Side-chain preferences of a minibinder against an ArsR-type helix-turn-helix protein

A cysteine, flanked by two valines on a short helix, marked the site examined on the target, a bacterial HTH arsR-type domain-containing protein. Around it lay a polar stretch rich in serine, asparagine and glutamine, and a pair of strands bearing lysine, isoleucine and tyrosine.

Target sequence: MNRDELLVKIFKALGHPIRFKIIKYLLDGPKCVCVLNQDIEFSQSNLSQHLRILKEAGIVESEKVGLNIHYRLADEQVKNLIHIVQNIIENKLKRYEEE

Starting binder, 81 residues: MSKREELSKILEEVLKEQEIELPPEVLELIIKVIEIYGNLSFDSVKEYYEKSFGGSSGVSEKFLEDIQIAFFSLLNRWRNQ

This is the structural model for those sequences.
């Protein structure tokens, strides 16, 4: 698999409403799958498949903590990427409000 | 329909949607714990989940994740209907 295919895989993994929401939940630290399932939208989707897609893309990692499975962002740069995208949107909204 | 039958029906839907297969004895334990404790606070139900599955030393990460997803998806759906 070449570099471009790996890059596209990351963007494809992030480019889904459910998976983007999962990443937002993980921005402030690891989350137990039990906590993620409290969100009705995750509990009504194939959460296992979405987590697998993110993990296979190298965006998140899982770990066993006692009887629970926790997920975390695999790289701090994922956090930075999300913040950049958020800032782009915030800047657009700020300019609209000033006009 | 009894509480147990209702939980069993919802669990069947969860397993299909999540593409999870679990042994019958695990499914019965999931239903039993939620039948008895499912109306308690989330933290309390989580404690009983941990007590009920506490003998799972040595199980795979996938097996444990599947139990966790099945249990808490069932709990959430049952409480929100």
């Amino acid at each position: 698999m070449n570099r471009d295919e790996l890059l596209v895989k990351i963007f494809k993994a992030l480019g889904h409403p459910i998976r983007f929401k999962i990443i937002k939940y993980l921005l402030d630290g690891p989350k137990c799958v039990c906590v993620l399932n409290q969100d009705i939208e995750f509990s009504q989707s194939n959460l296992s498949q979405h987590l697998r897609i993110l993990k296979e893309a190298g965006i998140v990692e899982s770990e066993k903590v006692g009887l629970n499975i926790h997920y975390r962002l695999a790289d701090e740069q994922v956090k930075n990427l999300i913040h950049i995208v958020q800032n782009i949107i915030e800047n657009k909204l700020k300019r609209y409000e000033e006009e | 329909m009894s509480k147990r039958e209702e939980l069993s029906k919802i669990l069947e839907e969860v397993l299909k949607e999540q593409e999870i297969e679990l042994p019958p004895e695990v499914l019965e334990l999931i239903i039993k714990v939620i039948e008895i404790y499912g109306n308690l606070s989330f933290d309390s139900v989580k404690e009983y989940y941990e007590k009920s599955f506490g003998g799972s030393s040595g199980v795979s990460e996938k097996f444990l994740e599947d139990i966790q997803i099945a249990f808490f998806s069932l709990l959430n759906r049952w409480r929100n209907q």

The binder met that cysteine, Cys34, with its third and fourth helices, while its first helix reached target residues Ser45 to Ser48. All structures and effects on binding reported here were predicted by computation, and none was measured. Each design was made from, and compared with, the best one so far, termed the reference.

1. Binder glutamine 18, in the first helix, was mutated to asparagine. The glutamine had touched target Asn46 and hydrogen bonded to the backbone of Ser45, Leu47 and Ser48. The design underperformed in silico and was set aside. It could not be placed reliably on the target, leaving no contacts to explain the result.

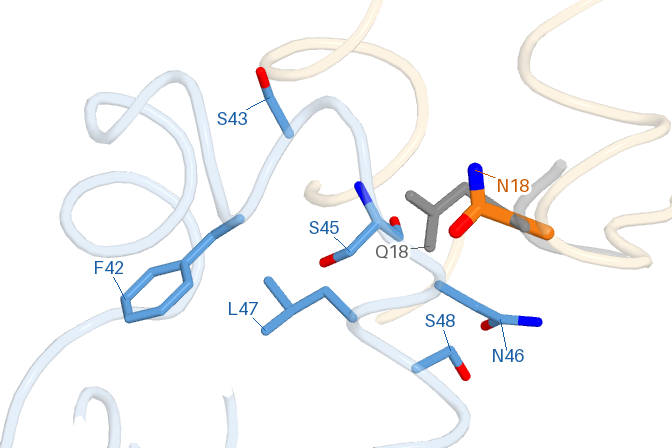
Glutamine 18 (gray) to asparagine (orange), overlaid on the reference pose, with target residues including Ser45, Asn46, Leu47 and Ser48 in blue. Each close-up shows one of several predicted models, with close polar atoms joined by dashes; the discussion ignores those that don't recur across predictions.

2. In the binder's third helix, lysine 46, which rested against target Cys34, was changed to glutamate. The mutation was predicted to destabilize the complex, and lysine stayed. No dependable pose emerged, although a shorter, negatively charged side chain may have made a poorer cover for the cysteine.

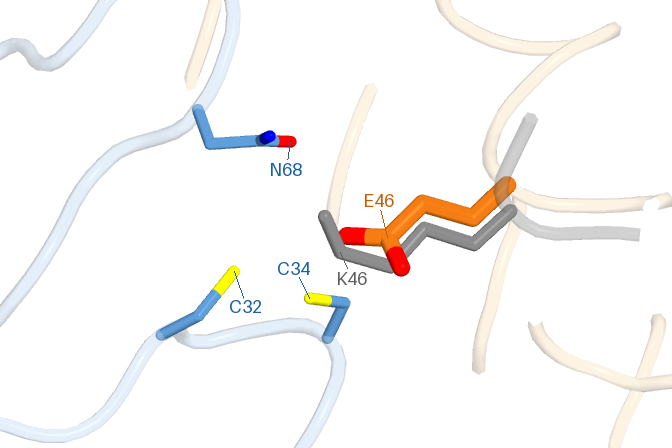
Lysine 46 to glutamate, with target Cys32, Cys34 and Asn68.

3. Glycine 54, a binder loop residue that only grazed target Leu67, was mutated to alanine. This design outperformed the start in silico and became the reference. Alanine made equally little contact, so the interface did not explain the gain; the methyl group may have restrained the loop.

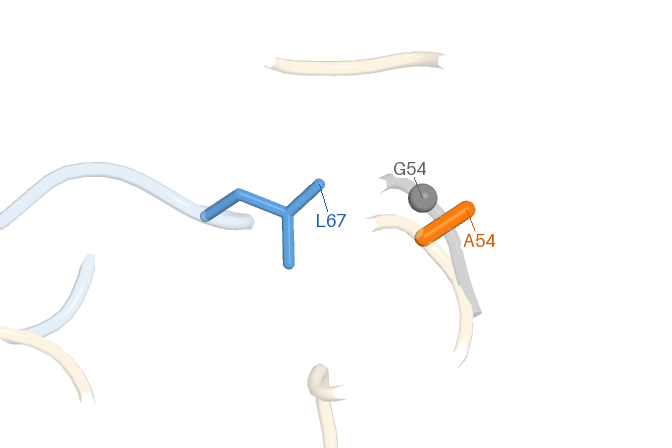
Glycine 54 to alanine, beside target Leu67.

4. Glutamine 68, in the binder's fourth helix, was shortened to asparagine. It had lain against target Val33, Asn68 and Ile69, hydrogen bonding to Asn68 and the Ile69 backbone. Predicted binding was essentially unchanged, and the reference stood. The new amide kept the bond to target Asn68 and found the Cys34 backbone, which perhaps offset the lost contacts.

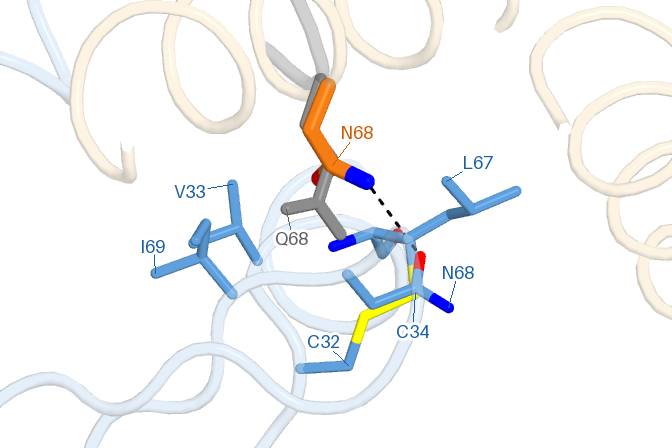
Glutamine 68 to asparagine, among target Val33, Cys34, Asn68 and Ile69.

5. Two binder mutations were combined, glutamate 50 to leucine and glutamine 68 to threonine. Both original residues had hydrogen bonded to target Asn68, the glutamate from the third helix. By the model, the design was about as likely to bind as the reference, and it was not adopted. Leu50 met target Leu67 and Thr68 met target Val33 and Cys34, while binder Tyr49 lost its hold on Leu67. New nonpolar contact may have balanced the missing hydrogen bonds.

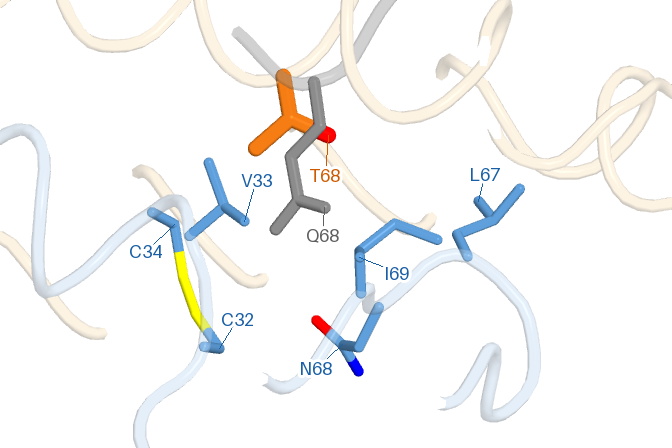
Glutamine 68 to threonine, with target Val33, Cys34, Leu67 and Asn68.

6. Binder glutamine 68, seated between target Val33, Asn68 and Ile69, was mutated to tyrosine. The model found this design far less likely to bind, and it was discarded. No credible pose was obtained, plausibly because a rigid ring did not fit a space that had accepted smaller side chains.

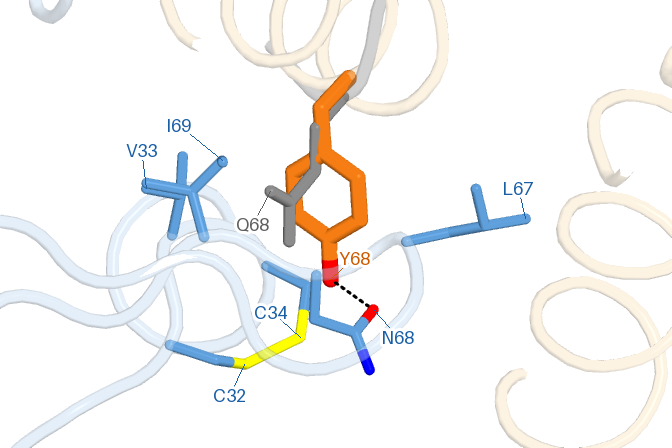
Glutamine 68 to tyrosine, near target Val33, Cys34, Asn68 and Ile69.

7. In the binder's fourth helix, leucine 64 was changed to glutamate and glutamine 68 to methionine. The leucine had nestled among target Lys64, Leu67 and Ile69, beside the glutamine's hydrogen bonds to the strand. The pair was predicted to destabilize the complex severely and was dropped. The binder had no reliable placement. A charge on a nonpolar patch could have been responsible, as could the loss of the amide, but the two were not separated.

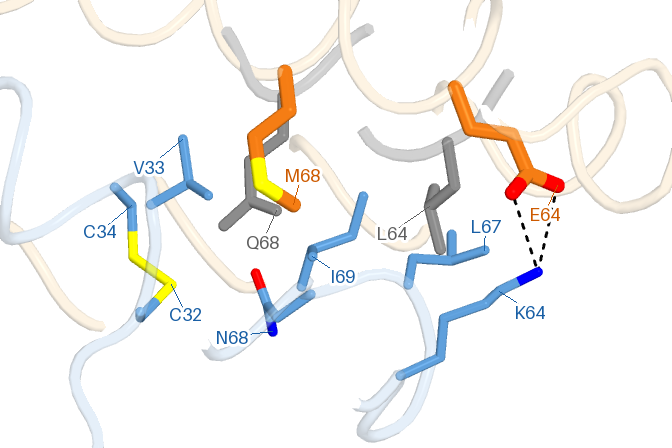
Leucine 64 to glutamate and glutamine 68 to methionine, with target Val33, Lys64, Leu67, Asn68 and Ile69.

8. Glutamate 61 of the binder's fourth helix was mutated to tryptophan. It had formed a salt bridge with target Lys55 and a hydrogen bond with Ser62. In silico, the design underperformed, so glutamate was retained. The indole lay along target Ser62, Glu63 and Lys64, where added surface apparently could not replace the two polar interactions.

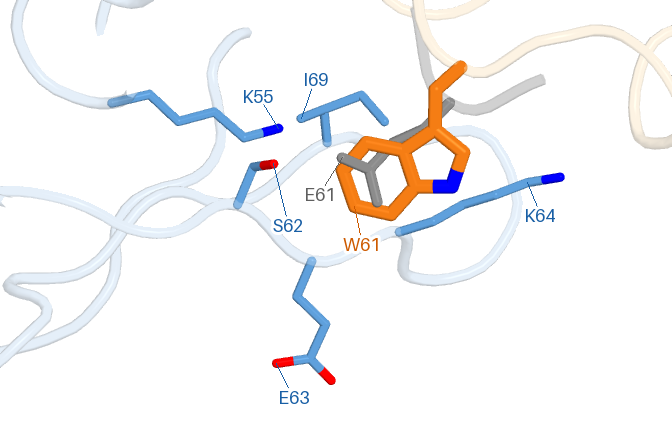
Glutamate 61 to tryptophan, with target Lys55, Ser62, Glu63 and Lys64.

9. Binder leucine 64, in contact with target Lys64, Leu67 and Ile69, was enlarged to phenylalanine. Binding became less likely, by the model, and the reference held. The ring reached the same three residues, but binder Ser57 lost its backbone hydrogen bond to target Lys64, and binder Gln68 no longer rested against target Ile69. The extra bulk probably displaced its neighbours.

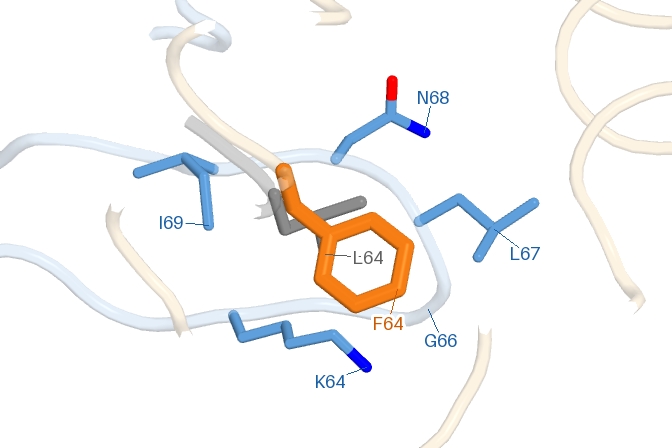
Leucine 64 to phenylalanine, against target Lys64, Leu67 and Ile69.

10. Binder glutamine 18 was again mutated to asparagine, now alongside Ala54. As before, the glutamine had bonded to the target backbone at Ser45, Leu47 and Ser48. The mutation was predicted to stabilize the complex and entered the reference. Asn18 kept the latter two bonds and fitted against target Asn46 and Ser48. Elsewhere, binder Arg77 gained contact with target Gln44, and binder Glu50 replaced Tyr49 against target Leu67. The contacts did not explain why the same mutation had fared differently in design 1.

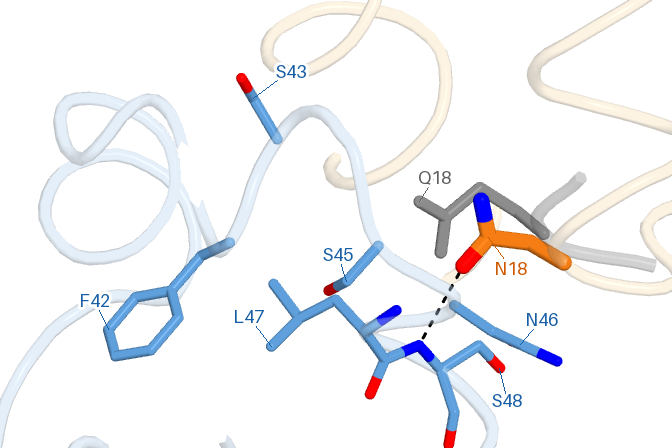
Glutamine 18 to asparagine, beside target Ser45, Asn46, Leu47 and Ser48.

11. Isoleucine 69 was mutated to threonine and phenylalanine 72 to asparagine, both in the binder's fourth helix. The former had touched target Ser48, the latter Cys34 and Asn37. This design greatly underperformed in silico and was not kept. It gave no trustworthy pose. Removing two hydrophobic side chains at once may have cost too much packing, though neither mutation could be blamed alone.

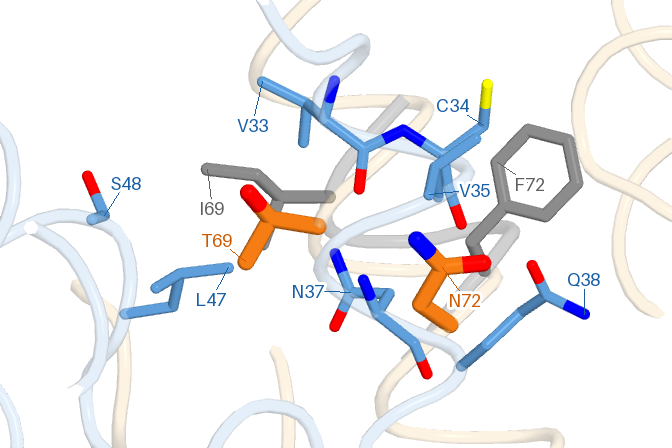
Isoleucine 69 to threonine and phenylalanine 72 to asparagine, overlaid on the reference pose, with target Val33, Cys34, Asn37 and Ser48.

12. Serine 56, a binder loop residue in marginal contact with target Leu67, was changed to leucine. The resulting design was more likely to bind, by the model, and became the reference. The leucine remained peripheral, while binder Tyr49 returned to Leu67 in place of Glu50. Any benefit was probably indirect, perhaps through the conformation of the loop.

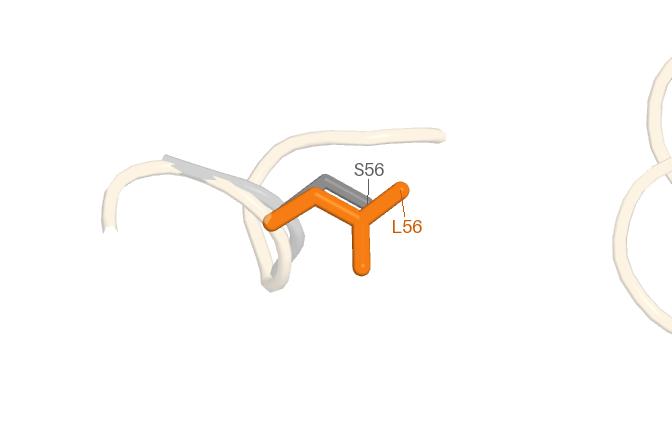
Serine 56 to leucine, with no target residue near enough to be drawn.

13. Binder asparagine 18 was returned to glutamine. The asparagine had contacted target Asn46 and Ser48 and bonded to the Leu47 and Ser48 backbone. The reversal was predicted to destabilize the complex, so asparagine remained. Glutamine recovered the bond to target Ser45, but binder Glu61, Arg77 and Asn80 lost packing against target Ser62, Ser43 and Ile40, respectively. In this background, the shorter amide seemed to let the fourth helix sit more closely.

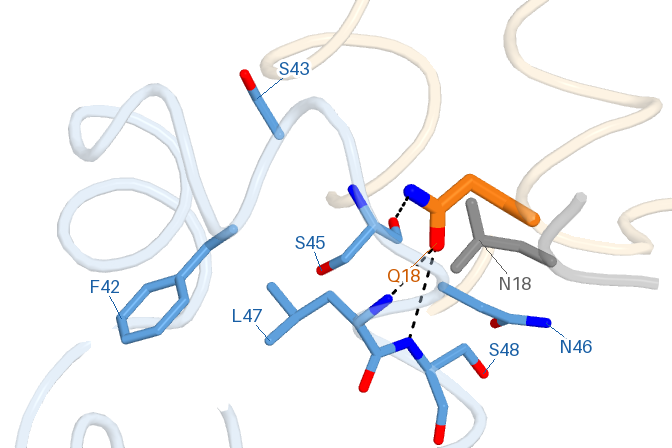
Asparagine 18 to glutamine, with target Ser45, Asn46, Leu47 and Ser48.

14. Binder glutamate 17 was mutated to glutamine, together with phenylalanine 72 to serine. The glutamate had bonded to target Asn46 through its own backbone, and the ring had covered target Cys34 and Asn37. The pair outperformed the reference in silico, and both were carried forward. Gln17 added a hydrogen bond to the target's Gln44 backbone and contacts with Ser45 and Asn46. Ser72 kept both of the ring's partners and hydrogen bonded to Asn37. Either new polar link might have supplied the gain.

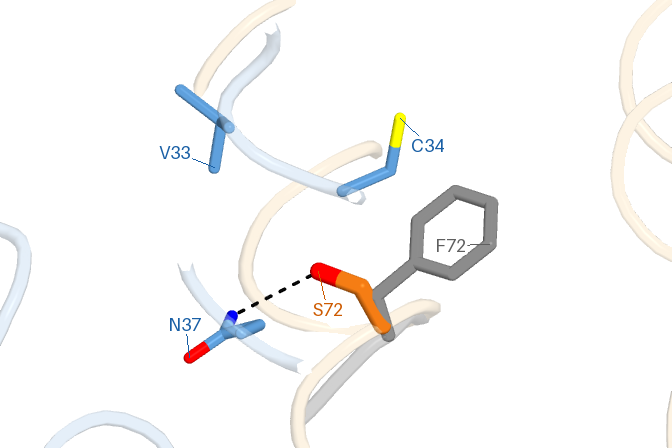
Phenylalanine 72 to serine, with target Val33, Cys34 and Asn37.

15. Binder glutamine 68 was changed to phenylalanine. In this reference it had touched target Val33 and Cys34 and bonded to Asn68 and the Ile69 backbone. A large destabilization was predicted, and glutamine was kept. As with tyrosine, no convincing pose was found, which strengthened the inference that the site lacked room for an aromatic ring.

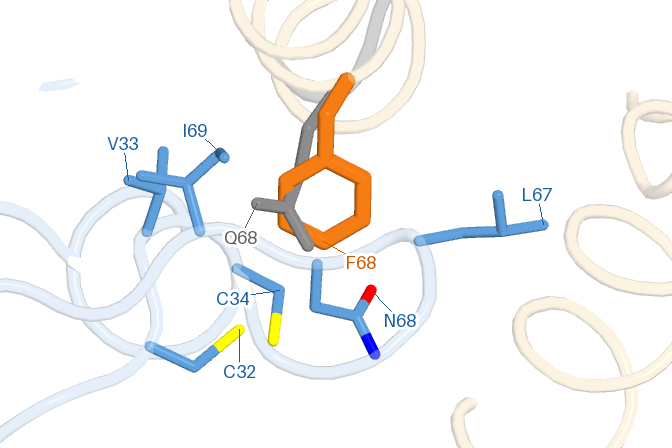
Glutamine 68 to phenylalanine, among target Val33, Cys34, Asn68 and Ile69.

16. Serine 73, which hydrogen bonded to target Asn37 from the binder's fourth helix, was mutated to glycine. The model rated the design less likely to bind, and it was set aside. Glycine scarcely reached Asn37, and although the backbone of binder Ile69 gained a bond to that residue, binder Asn76 lost its bond to target Ser43. The missing hydroxyl and a more flexible helix may both have contributed.

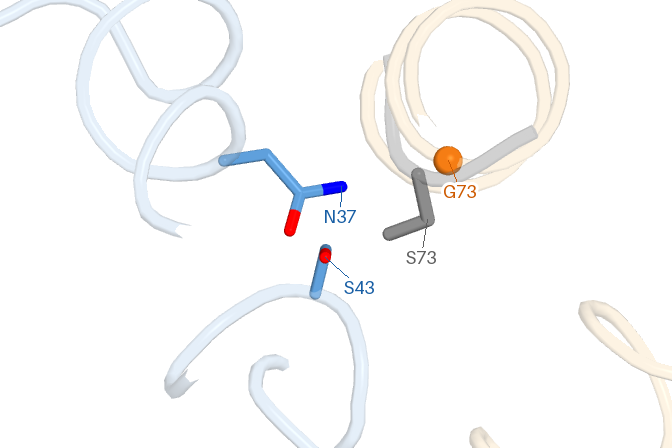
Serine 73 to glycine, near target Asn37 and Ser43.

17. Binder serine 72 was mutated to alanine. The serine had adjoined target Cys34 and hydrogen bonded to Asn37. This design underperformed by a wide margin in silico, leaving the reference unchanged. Alanine still touched Asn37 but had neither the bond nor the cysteine contact, and binder Tyr49 lost its packing against target Leu67. Since only a hydroxyl had been removed, that group appeared important for a small residue here.

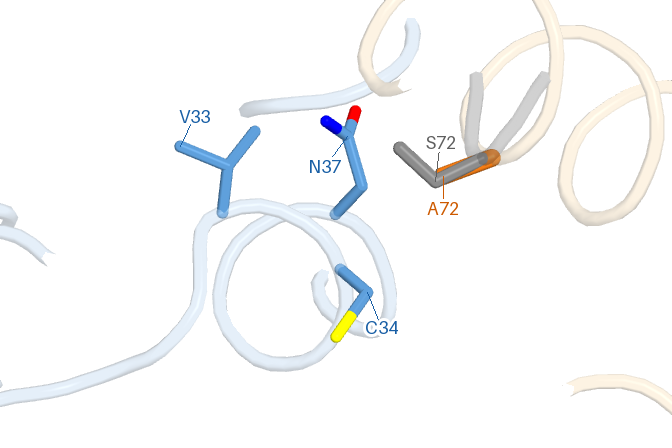
Serine 72 to alanine, beside target Val33, Cys34 and Asn37.

18. In the binder's fourth helix, glutamate 65 was shortened to aspartate. It had lain across target Ile69 and Tyr71 and hydrogen bonded to the tyrosine. The mutation was predicted to destabilize the complex and was not retained. Aspartate preserved the charge, the bond and the Ile69 contact but no longer lay against Tyr71, suggesting that length mattered.

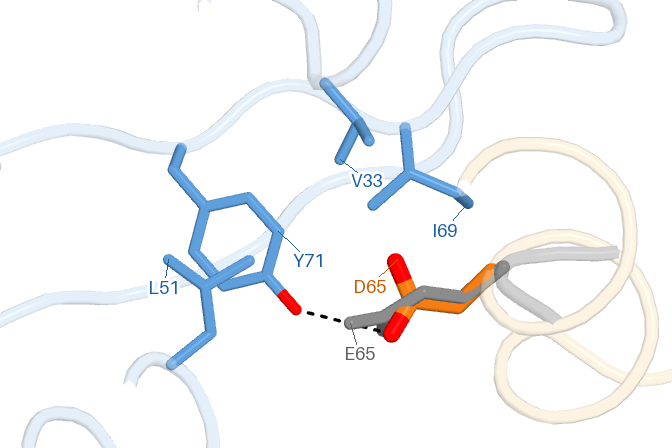
Glutamate 65 to aspartate, with target Val33, Leu51, Ile69 and Tyr71.

19. Binder glutamate 65, the partner of target Ile69 and Tyr71, was changed to isoleucine. By the model, this design was less likely to bind, and glutamate stayed. Isoleucine touched only target Ile69, and in the first helix binder Gln17 and Asn18 each lost an interaction with target Asn46. A branched, nonpolar side chain apparently lacked both the reach and the polar tip suited to Tyr71.

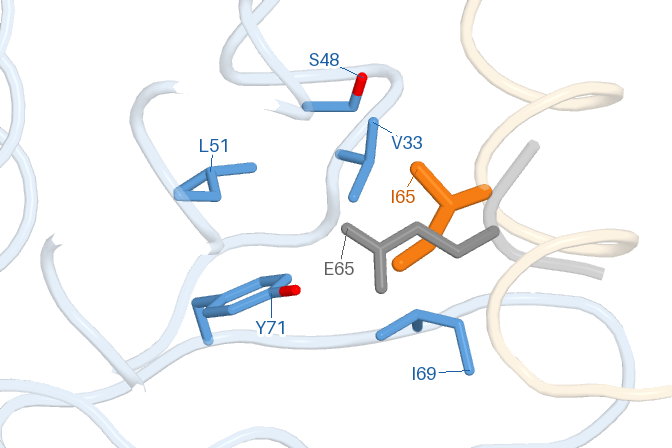
Glutamate 65 to isoleucine, with target Val33, Ser48, Leu51, Ile69 and Tyr71.

The best of the series was design 14, which far outperformed the start in silico and had a confidently predicted interface. It carried glutamate 17 to glutamine, glutamine 18 to asparagine, glycine 54 to alanine, serine 56 to leucine and phenylalanine 72 to serine.

Final sequence: MSKREELSKILEEVLKQNEIELPPEVLELIIKVIEIYGNLSFDSVKEYYEKSFAGLSGVSEKFLEDIQIAFSSLLNRWRNQ

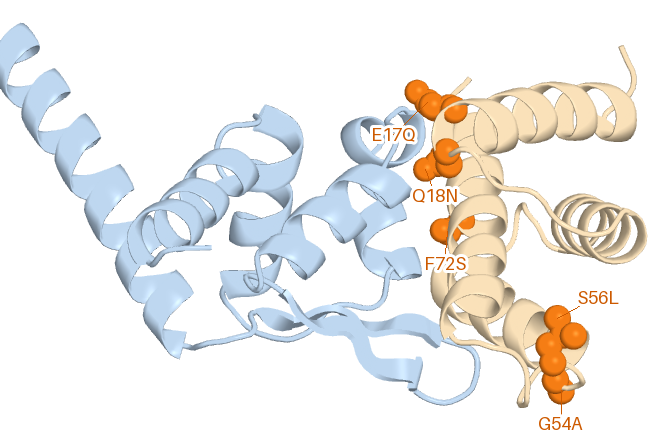
The final complex, with the target in pale blue, the binder in pale orange and the side chains that differ from the start as orange spheres.

Overall, the predictions favored a binder whose fourth helix carried the interface with closely sized side chains. Facing the target's strands, they preferred glutamate at 61 for Ser62 and nearby Lys55, leucine at 64 for the patch around Leu67 and Ile69, and glutamate at 65 for Tyr71. Around target Cys34 and Asn37, they favored lysine over glutamate at binder position 46, glutamine or a smaller polar residue at 68, and serines at 72 and 73. Amides at binder positions 17 and 18 suited the target backbone from Gln44 to Ser48, although Gln17 was never tested alone and the preference for Asn18 depended on background. Alanine at 54 and leucine at 56 helped with little direct contact. The changes to avoid in the binder, by these predictions, were aromatic rings at 61, 64 and especially 68, shorter side chains at 65, removal of the hydroxyl from Ser72 or Ser73, and the pairings of Glu64 with Met68 and Thr69 with Asn72.